The target is the type IV secretion protein Rhs from Kosakonia.

Target sequence: MTLSEEVKKKITDHYGTEVIVEDWGYIVDDLSKSFRWSGSKIQWSTVSGHEFRKLDGRYGDWLMQINAFISGGAASDAINTNGLFYYVNDSSLDFAVLMETSQFYSFLDYVINSIPQHHYFTDEKKRWCLVISSEGYIDFGYSNKNL

Starting minibinder sequence: QKTKLQRLLLFFRIAIENGEEPSVDDARSAVYALEAAGHPLYDEISEEYEEYASENPDDPEVLARIQEIFRRIMAIVEAE

Folding the sequences together gives this model.
């Protein structure tokens, strides 16, 4: 059983099978149209309303800082605007997640503690993106492009 | 129709389309994608990667070897 299959099982056991997006490639395609990219990463210097923070300390100290960043900035309002968010991992999962914002912080806790690499959160129209990198950066901002 | 490995590497397709040199992070992510896909070449490629992953990435020869590992994984993706 791969990591992706294990994680999918844990997510479905806790949140239900309906949160899984099996054919998830369109989410990345839409992100590639909504933001400018440098290599495989969003070019944050071009992102409207860009907020960022370098996460300090050991991995176990990150979740509190991430929660403070989200609640203390524009991300919390953006996440709550449509009632739903998408989650995509950049290399570790062969599926995406679509979930109600009421479960966002519970899900964030799980992915930050359980899944490596980069975590992308966005809405249906890809109007905003929140990224937490394995290198310890958190970035948030709005698309300059209309889809 | 995309293979499992191709789906796991969608973000890195963007990097290739931009013609940019892969980073150390890109290579690590591609090795993780091999593991997540359960790819038969994972053990061989990860062993080679680990040989260089502990060395100084500021050394241009170490960086070049790590970049070549990334390109090898992407060549596997193109062949599949």
């Amino acid at each position: 059983m791969t990591l992706s299959e294990e994680v999918k099982k844990k997510i479905t056991d806790h949140y239900g099978t309906e949160v899984i997006v099996e054919d998830w490639g369109y989410i990345v395609d839409d992100l590639s149209k909504s933001f400018r990219w440098s290599g495989s990463k969003i070019q944050w210097s071009t992102v409207s309303g860009h907020e960022f923070r370098k996460l300090d300390g050991r991995y176990g100290d990150w979740l509190m800082q991430i929660n403070a960043f989200i609640s203390g900035g524009a991300a919390s309002d953006a996440i709550n605007t449509n009632g739903l968010f998408y989650y995509v991992n950049d290399s570790s999962l062969d599926f995406a997640v679509l979930m109600e914002t009421s479960q966002f912080y519970s899900f964030l806790d799980y992915v930050i503690n359980s899944i490596p690499q980069h975590h992308y959160f966005t809405d249906e129209k890809k109007r905003w993106c929140l990224v937490i990198s394995s290198e310890g950066y958190i970035d948030f901002g709005y698309s300059n492009k209309n889809l | 129709q995309k293979t499992k490995l191709q789906r796991l590497l969608l973000f890195f397709r963007i990097a290739i389309e931009n013609g940019e040199e892969p980073s150390v992070d890109d290579a690590r992510s591609a090795v993780y994608a091999l593991e997540a896909a359960g790819h038969p070449l994972y053990d061989e490629i990860s062993e080679e990667y680990e040989e260089y992953a502990s060395e100084n990435p500021d050394d241009p020869e170490v960086l070049a070897r790590i970049q070549e590992i990334f390109r090898r994984i992407m060549a596997i993706v193109e062949a599949e």

Every structure and every effect on binding described here is computed, not measured.

What does D25->S/S29->N do to the starting design? It is predicted to diminish binding. On the binder's second helix, D25 forms a salt bridge with target K41 and a hydrogen bond with H118, while binder S29 hydrogen-bonds to target Q117. Losing these polar links could explain the result, but the variant cannot be placed reliably on the target, and neither mutation is tested alone.

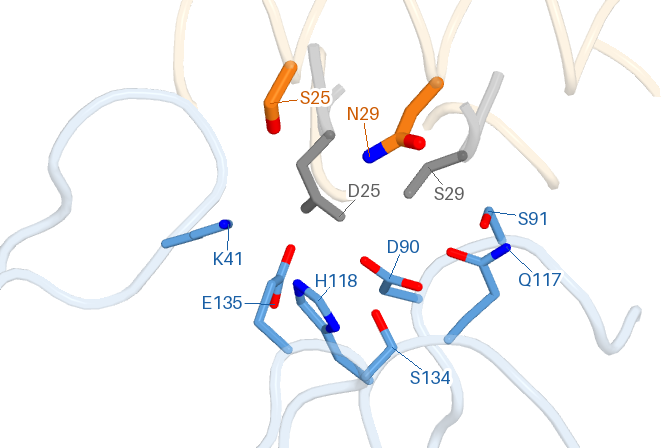
D25->S/S29->N near target K41, Q117, H118 and E135, with old side chains in gray, new ones in orange and target residues in blue. Only one of the repeated predictions is pictured each time, with dashes for its possible hydrogen bonds; the text counts only contacts that most of the models share.

How does N18->Y fare in a binder loop? Predicted binding is weaker, so the starting design remains the incumbent, the best so far. N18 only grazes target W37 and G39. A bulky ring may fit poorly there, though the variant's position is too uncertain to tell.

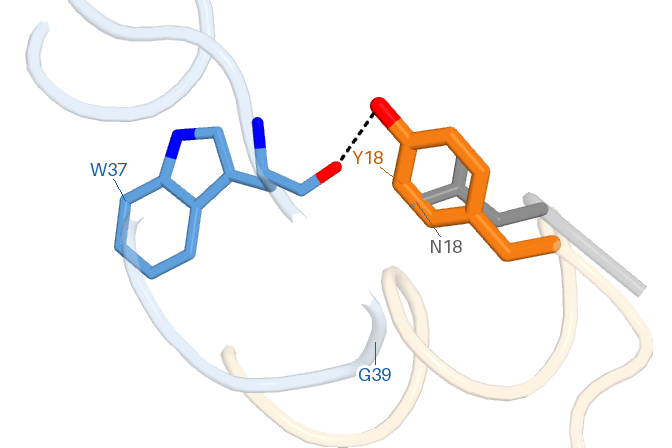
N18->Y beside target W37 and G39.

What follows from F11->Y on the binder's first helix? Predicted affinity falls sharply. F11 nestles among target V28, W37, V88, D90 and Y120, a largely hydrophobic group. Tyrosine adds just a hydroxyl, which is costly to bury without a hydrogen-bond partner. That is a plausible cause, but no dependable model of the variant's complex confirms it.

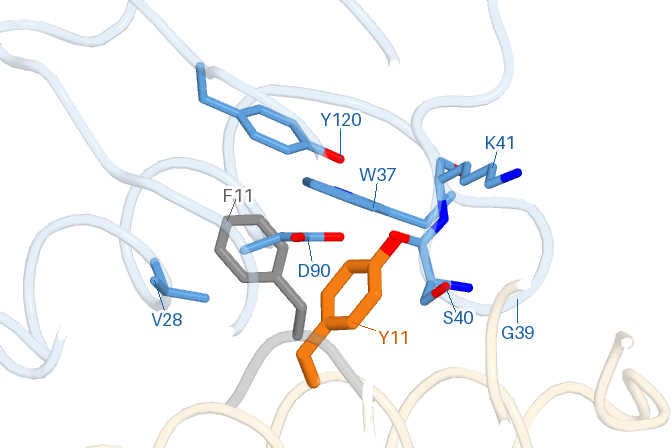
F11->Y, laid onto the earlier design's pose, among target V28, W37, D90 and Y120.

Does Y32->I on the second helix make a difference? Predicted binding is about the same, and the incumbent stays. The tyrosine rests against target P116 and Q117, whereas isoleucine reaches only Q117. The ring and its contact with P116 therefore seem dispensable.

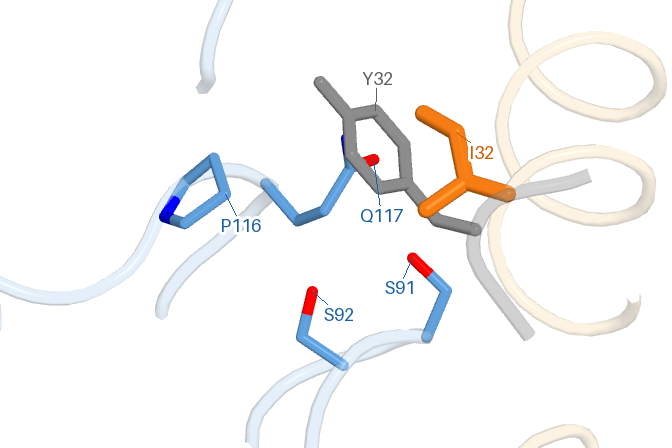
Y32->I next to target P116 and Q117.

What happens with L8->H on the first helix? It is predicted to boost binding greatly, and this variant becomes the incumbent. Leucine lies against target L93 and D94. Histidine keeps those contacts and adds hydrogen bonds to the target backbone at S91 and L93. The gain probably comes from ring nitrogens that can pair with backbone groups, something leucine's side chain cannot do.

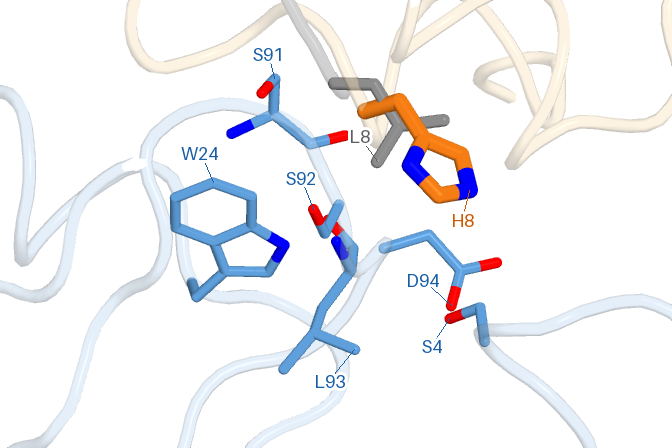
L8->H with target S91, S92, L93 and D94.

With H8 in place, what does L10->F do? Predicted affinity falls. This first-helix leucine touches target W24, while phenylalanine meets V28 and S32 instead. Binder F11 and A15 also lose contact with target S40, and binder N18 loses the hydrogen bond it makes in the incumbent to the backbone of target G39. The larger ring seems to shift how the helix sits.

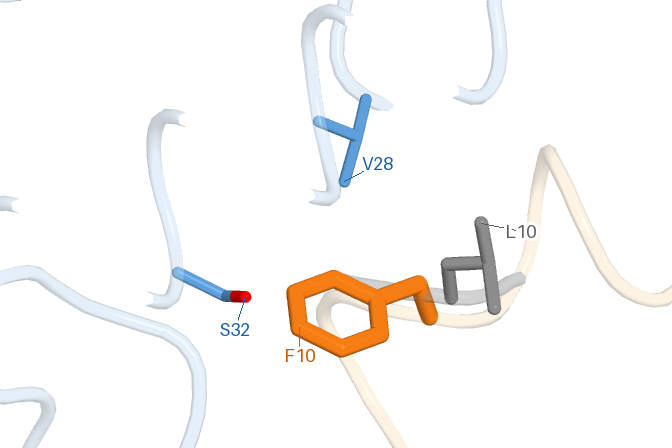
L10->F near target V28 and S32, with the old binder laid onto the new pose.

How does the first helix respond to I14->V? Predicted binding is much weaker. Isoleucine spans target V28, S32 and W37, but valine, a carbon shorter, retains only W37. Contacts change further along the helix too, with binder L10 leaving target W24. The full reach of isoleucine appears to matter for filling this patch.

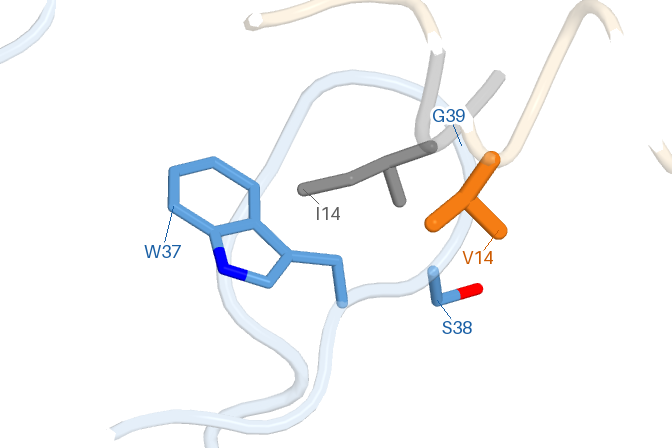
I14->V near target W37, S38 and G39, with the old binder laid onto the new pose.

What about R13->V, one position earlier? It is predicted to diminish binding. Arginine forms a salt bridge with target D29 and a hydrogen bond to the backbone of G25, while the short, nonpolar valine makes no lasting contact. Binder I14 also slips away from target S32 and W37, so the cost may reflect both lost polar links and disturbed packing.

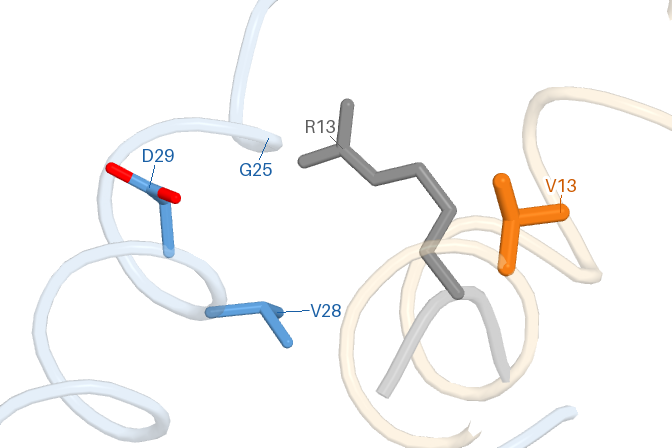
R13->V facing target G25, V28 and D29.

What comes of reversing a first-helix charge with R7->E? Predicted affinity falls. Arginine lies against target D94 and forms a salt bridge with it. Glutamate still touches D94, but now brings negative charges together, which probably turns an attraction into a repulsion.

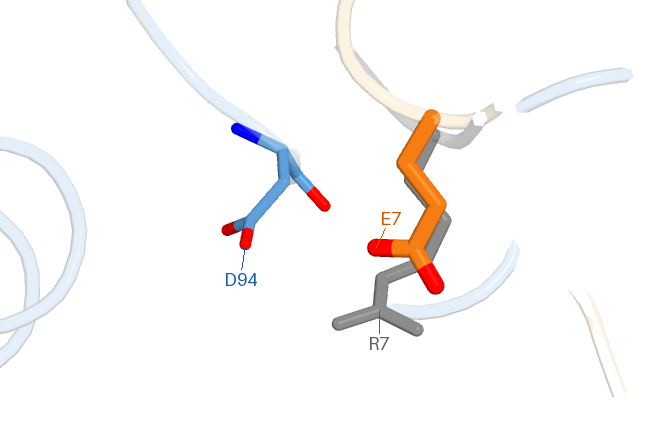
R7->E beside target D94.

How does A36->E on the second helix compare with the incumbent? Its predicted binding is weaker. Alanine sits against target S92, whereas glutamate contacts L3 instead, and binder R28 gains hydrogen bonds to target Q117 and S134. These contacts do not readily explain the decline.

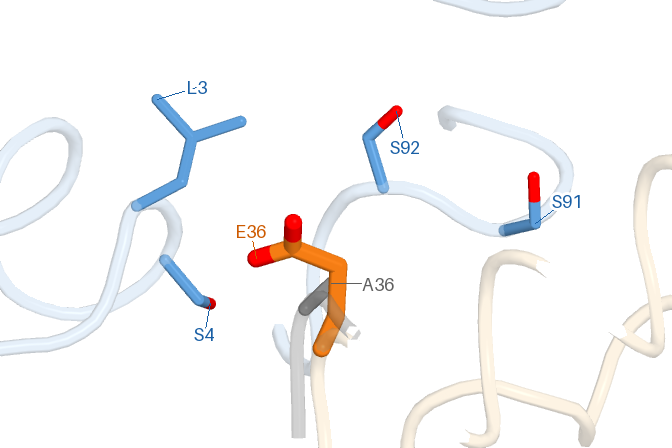
A36->E near target L3 and S92.

What does the pair L10->F/N18->W do? It is predicted to diminish binding greatly. Binder F10 here touches target W24 and G25. In the binder loop, W18 gives up asparagine's hydrogen bond to the backbone of target G39, bonds to S32 instead and leans on R36 and W37. L10->F was already unfavorable alone, and the steeper drop suggests that tryptophan adds a cost in this pairing despite its new contacts.

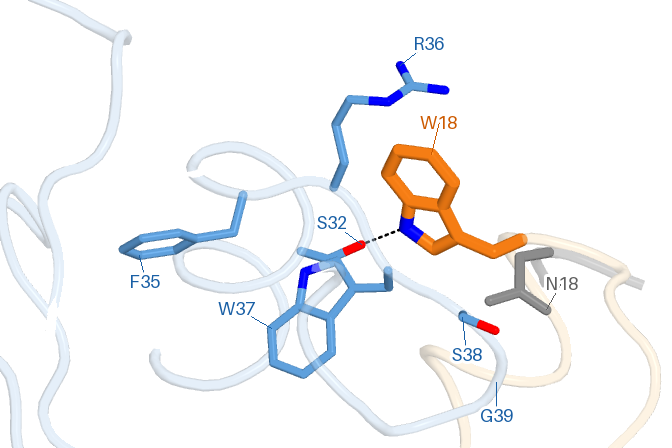
N18->W among target S32, R36, W37 and G39.

What is the effect of K4->I, near the start of the first helix? Predicted affinity falls. Lysine forms a salt bridge with target E5, while isoleucine merely brushes D94. A positive charge seems better suited to this acidic neighborhood than a hydrocarbon side chain.

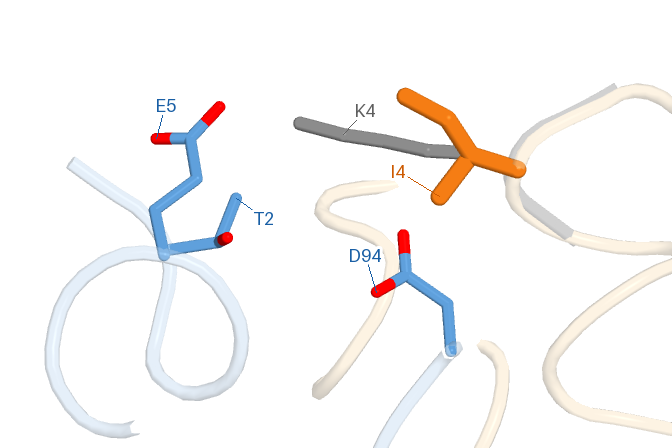
K4->I near target T2, E5 and D94.

How does L10->P fare? Predicted binding is far weaker. Proline keeps the contact with target W24 and adds G25 and V28, but it lacks the backbone NH that a helix relies on and may distort this one. As with L10->F alone, binder F11 parts from target S40 and binder N18 loses its bond to target G39, so both substitutions may unseat the helix.

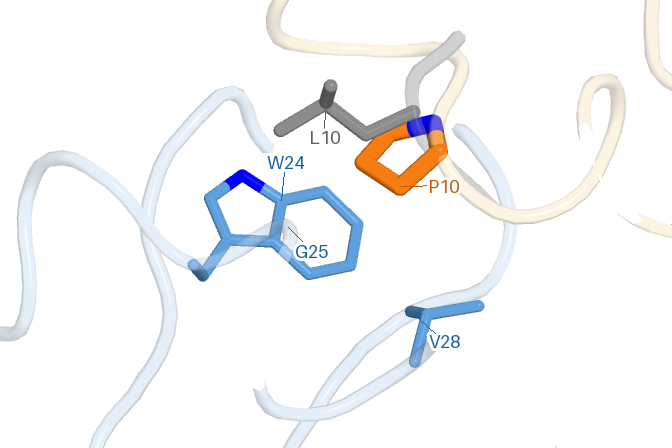
L10->P against target W24, G25 and V28.

What does F12->L on the first helix bring? Predicted affinity rises, and the mutation joins H8 in a new incumbent. Phenylalanine presses on target S40 and D90, which leucine hardly reaches. Meanwhile binder K4 gains a contact with target T2 and a salt bridge with D94, and binder D26 gains a hydrogen bond to the backbone of target S40. There are losses too: binder R13 lets go of target G25 and D29, and binder F11 of target S40. A smaller side chain may let the surrounding residues settle better, though these mixed changes point to no single cause.

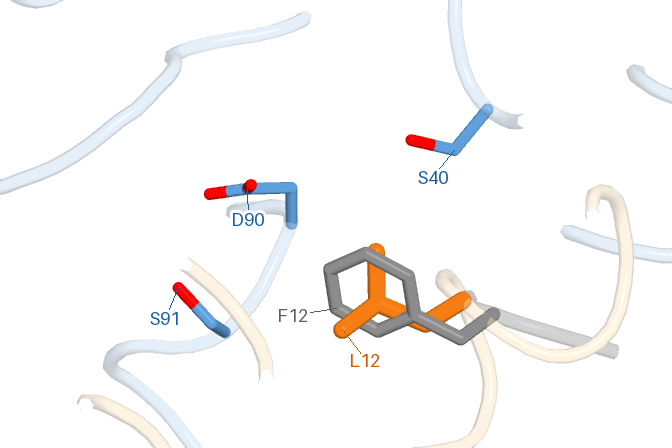
F12->L beside target S40, D90 and S91.

Does N56->D, in a binder loop, matter? Predicted binding is essentially unchanged, and the mutation is not carried forward. Neither asparagine nor aspartate makes a sustained contact with the target, which fits the neutral result.

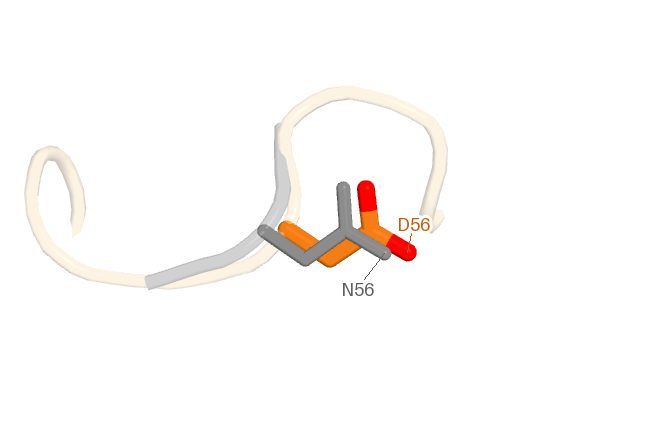
N56->D, with no target residue close enough to be drawn.

What results from I16->A/A53->L, on the first and third helices? Predicted binding is stronger, and this variant becomes the incumbent. Neither position is in steady contact with the target before or after, yet binder R13 regains its salt bridge with target D29. An indirect effect through the binder's own packing is possible, but neither mutation can be credited separately.

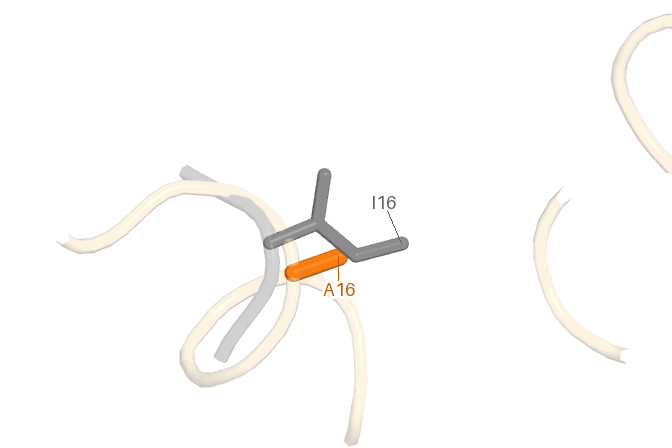
I16->A, with no target residue near enough to show.

The best design overall carries L8->H/F12->L/I16->A/A53->L. Its predicted binding is far stronger than that of the starting design, and its interface is modelled with confidence.

Final minibinder sequence: QKTKLQRHLLFLRIAAENGEEPSVDDARSAVYALEAAGHPLYDEISEEYEEYLSENPDDPEVLARIQEIFRRIMAIVEAE

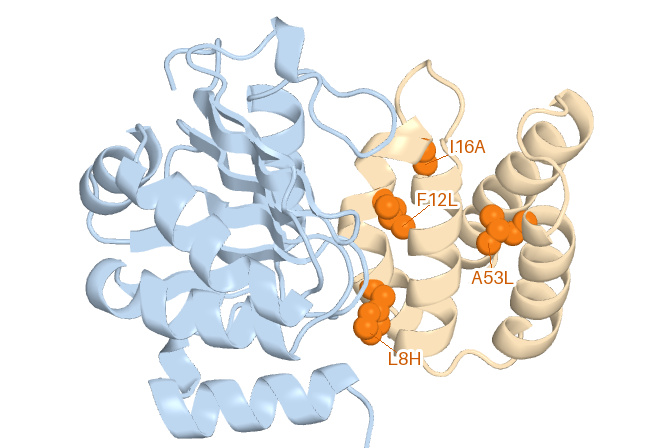
The whole final complex, with the target in pale blue, the binder in pale orange and side chains that differ from the start as orange spheres.

Against this target, the predictions favor a first helix with closely fitted hydrophobic side chains: leucine at 10 against target W24, phenylalanine at 11 among W24, W37, V88, D90 and Y120, and isoleucine at 14 across V28, S32 and W37. They strongly favor histidine at 8, which hydrogen-bonds to the target backbone at S91 and L93, and prefer leucine to phenylalanine at 12. They also favor positive side chains at 4, 7 and 13, which in the final model pair with target D94 (positions 4 and 7) and D29 (position 13).

The second helix supplies a mostly polar face, with binder D25 meeting target K41 and H118, binder D26 bonding to target S40, and binder R28 and S29 bonding to target Q117. The predictions favor keeping D25 and S29, tested only as a pair, and alanine over glutamate at 36, while 32 accepts tyrosine or isoleucine. Away from the interface, they favor A16 and L53 together.

The changes they weigh against most are tyrosine at 11, valine at 14, proline at 10 and the pairing of F10 with W18. They also discourage phenylalanine alone at 10, tyrosine at 18, and removing or reversing the positive charges that face the target's acidic residues.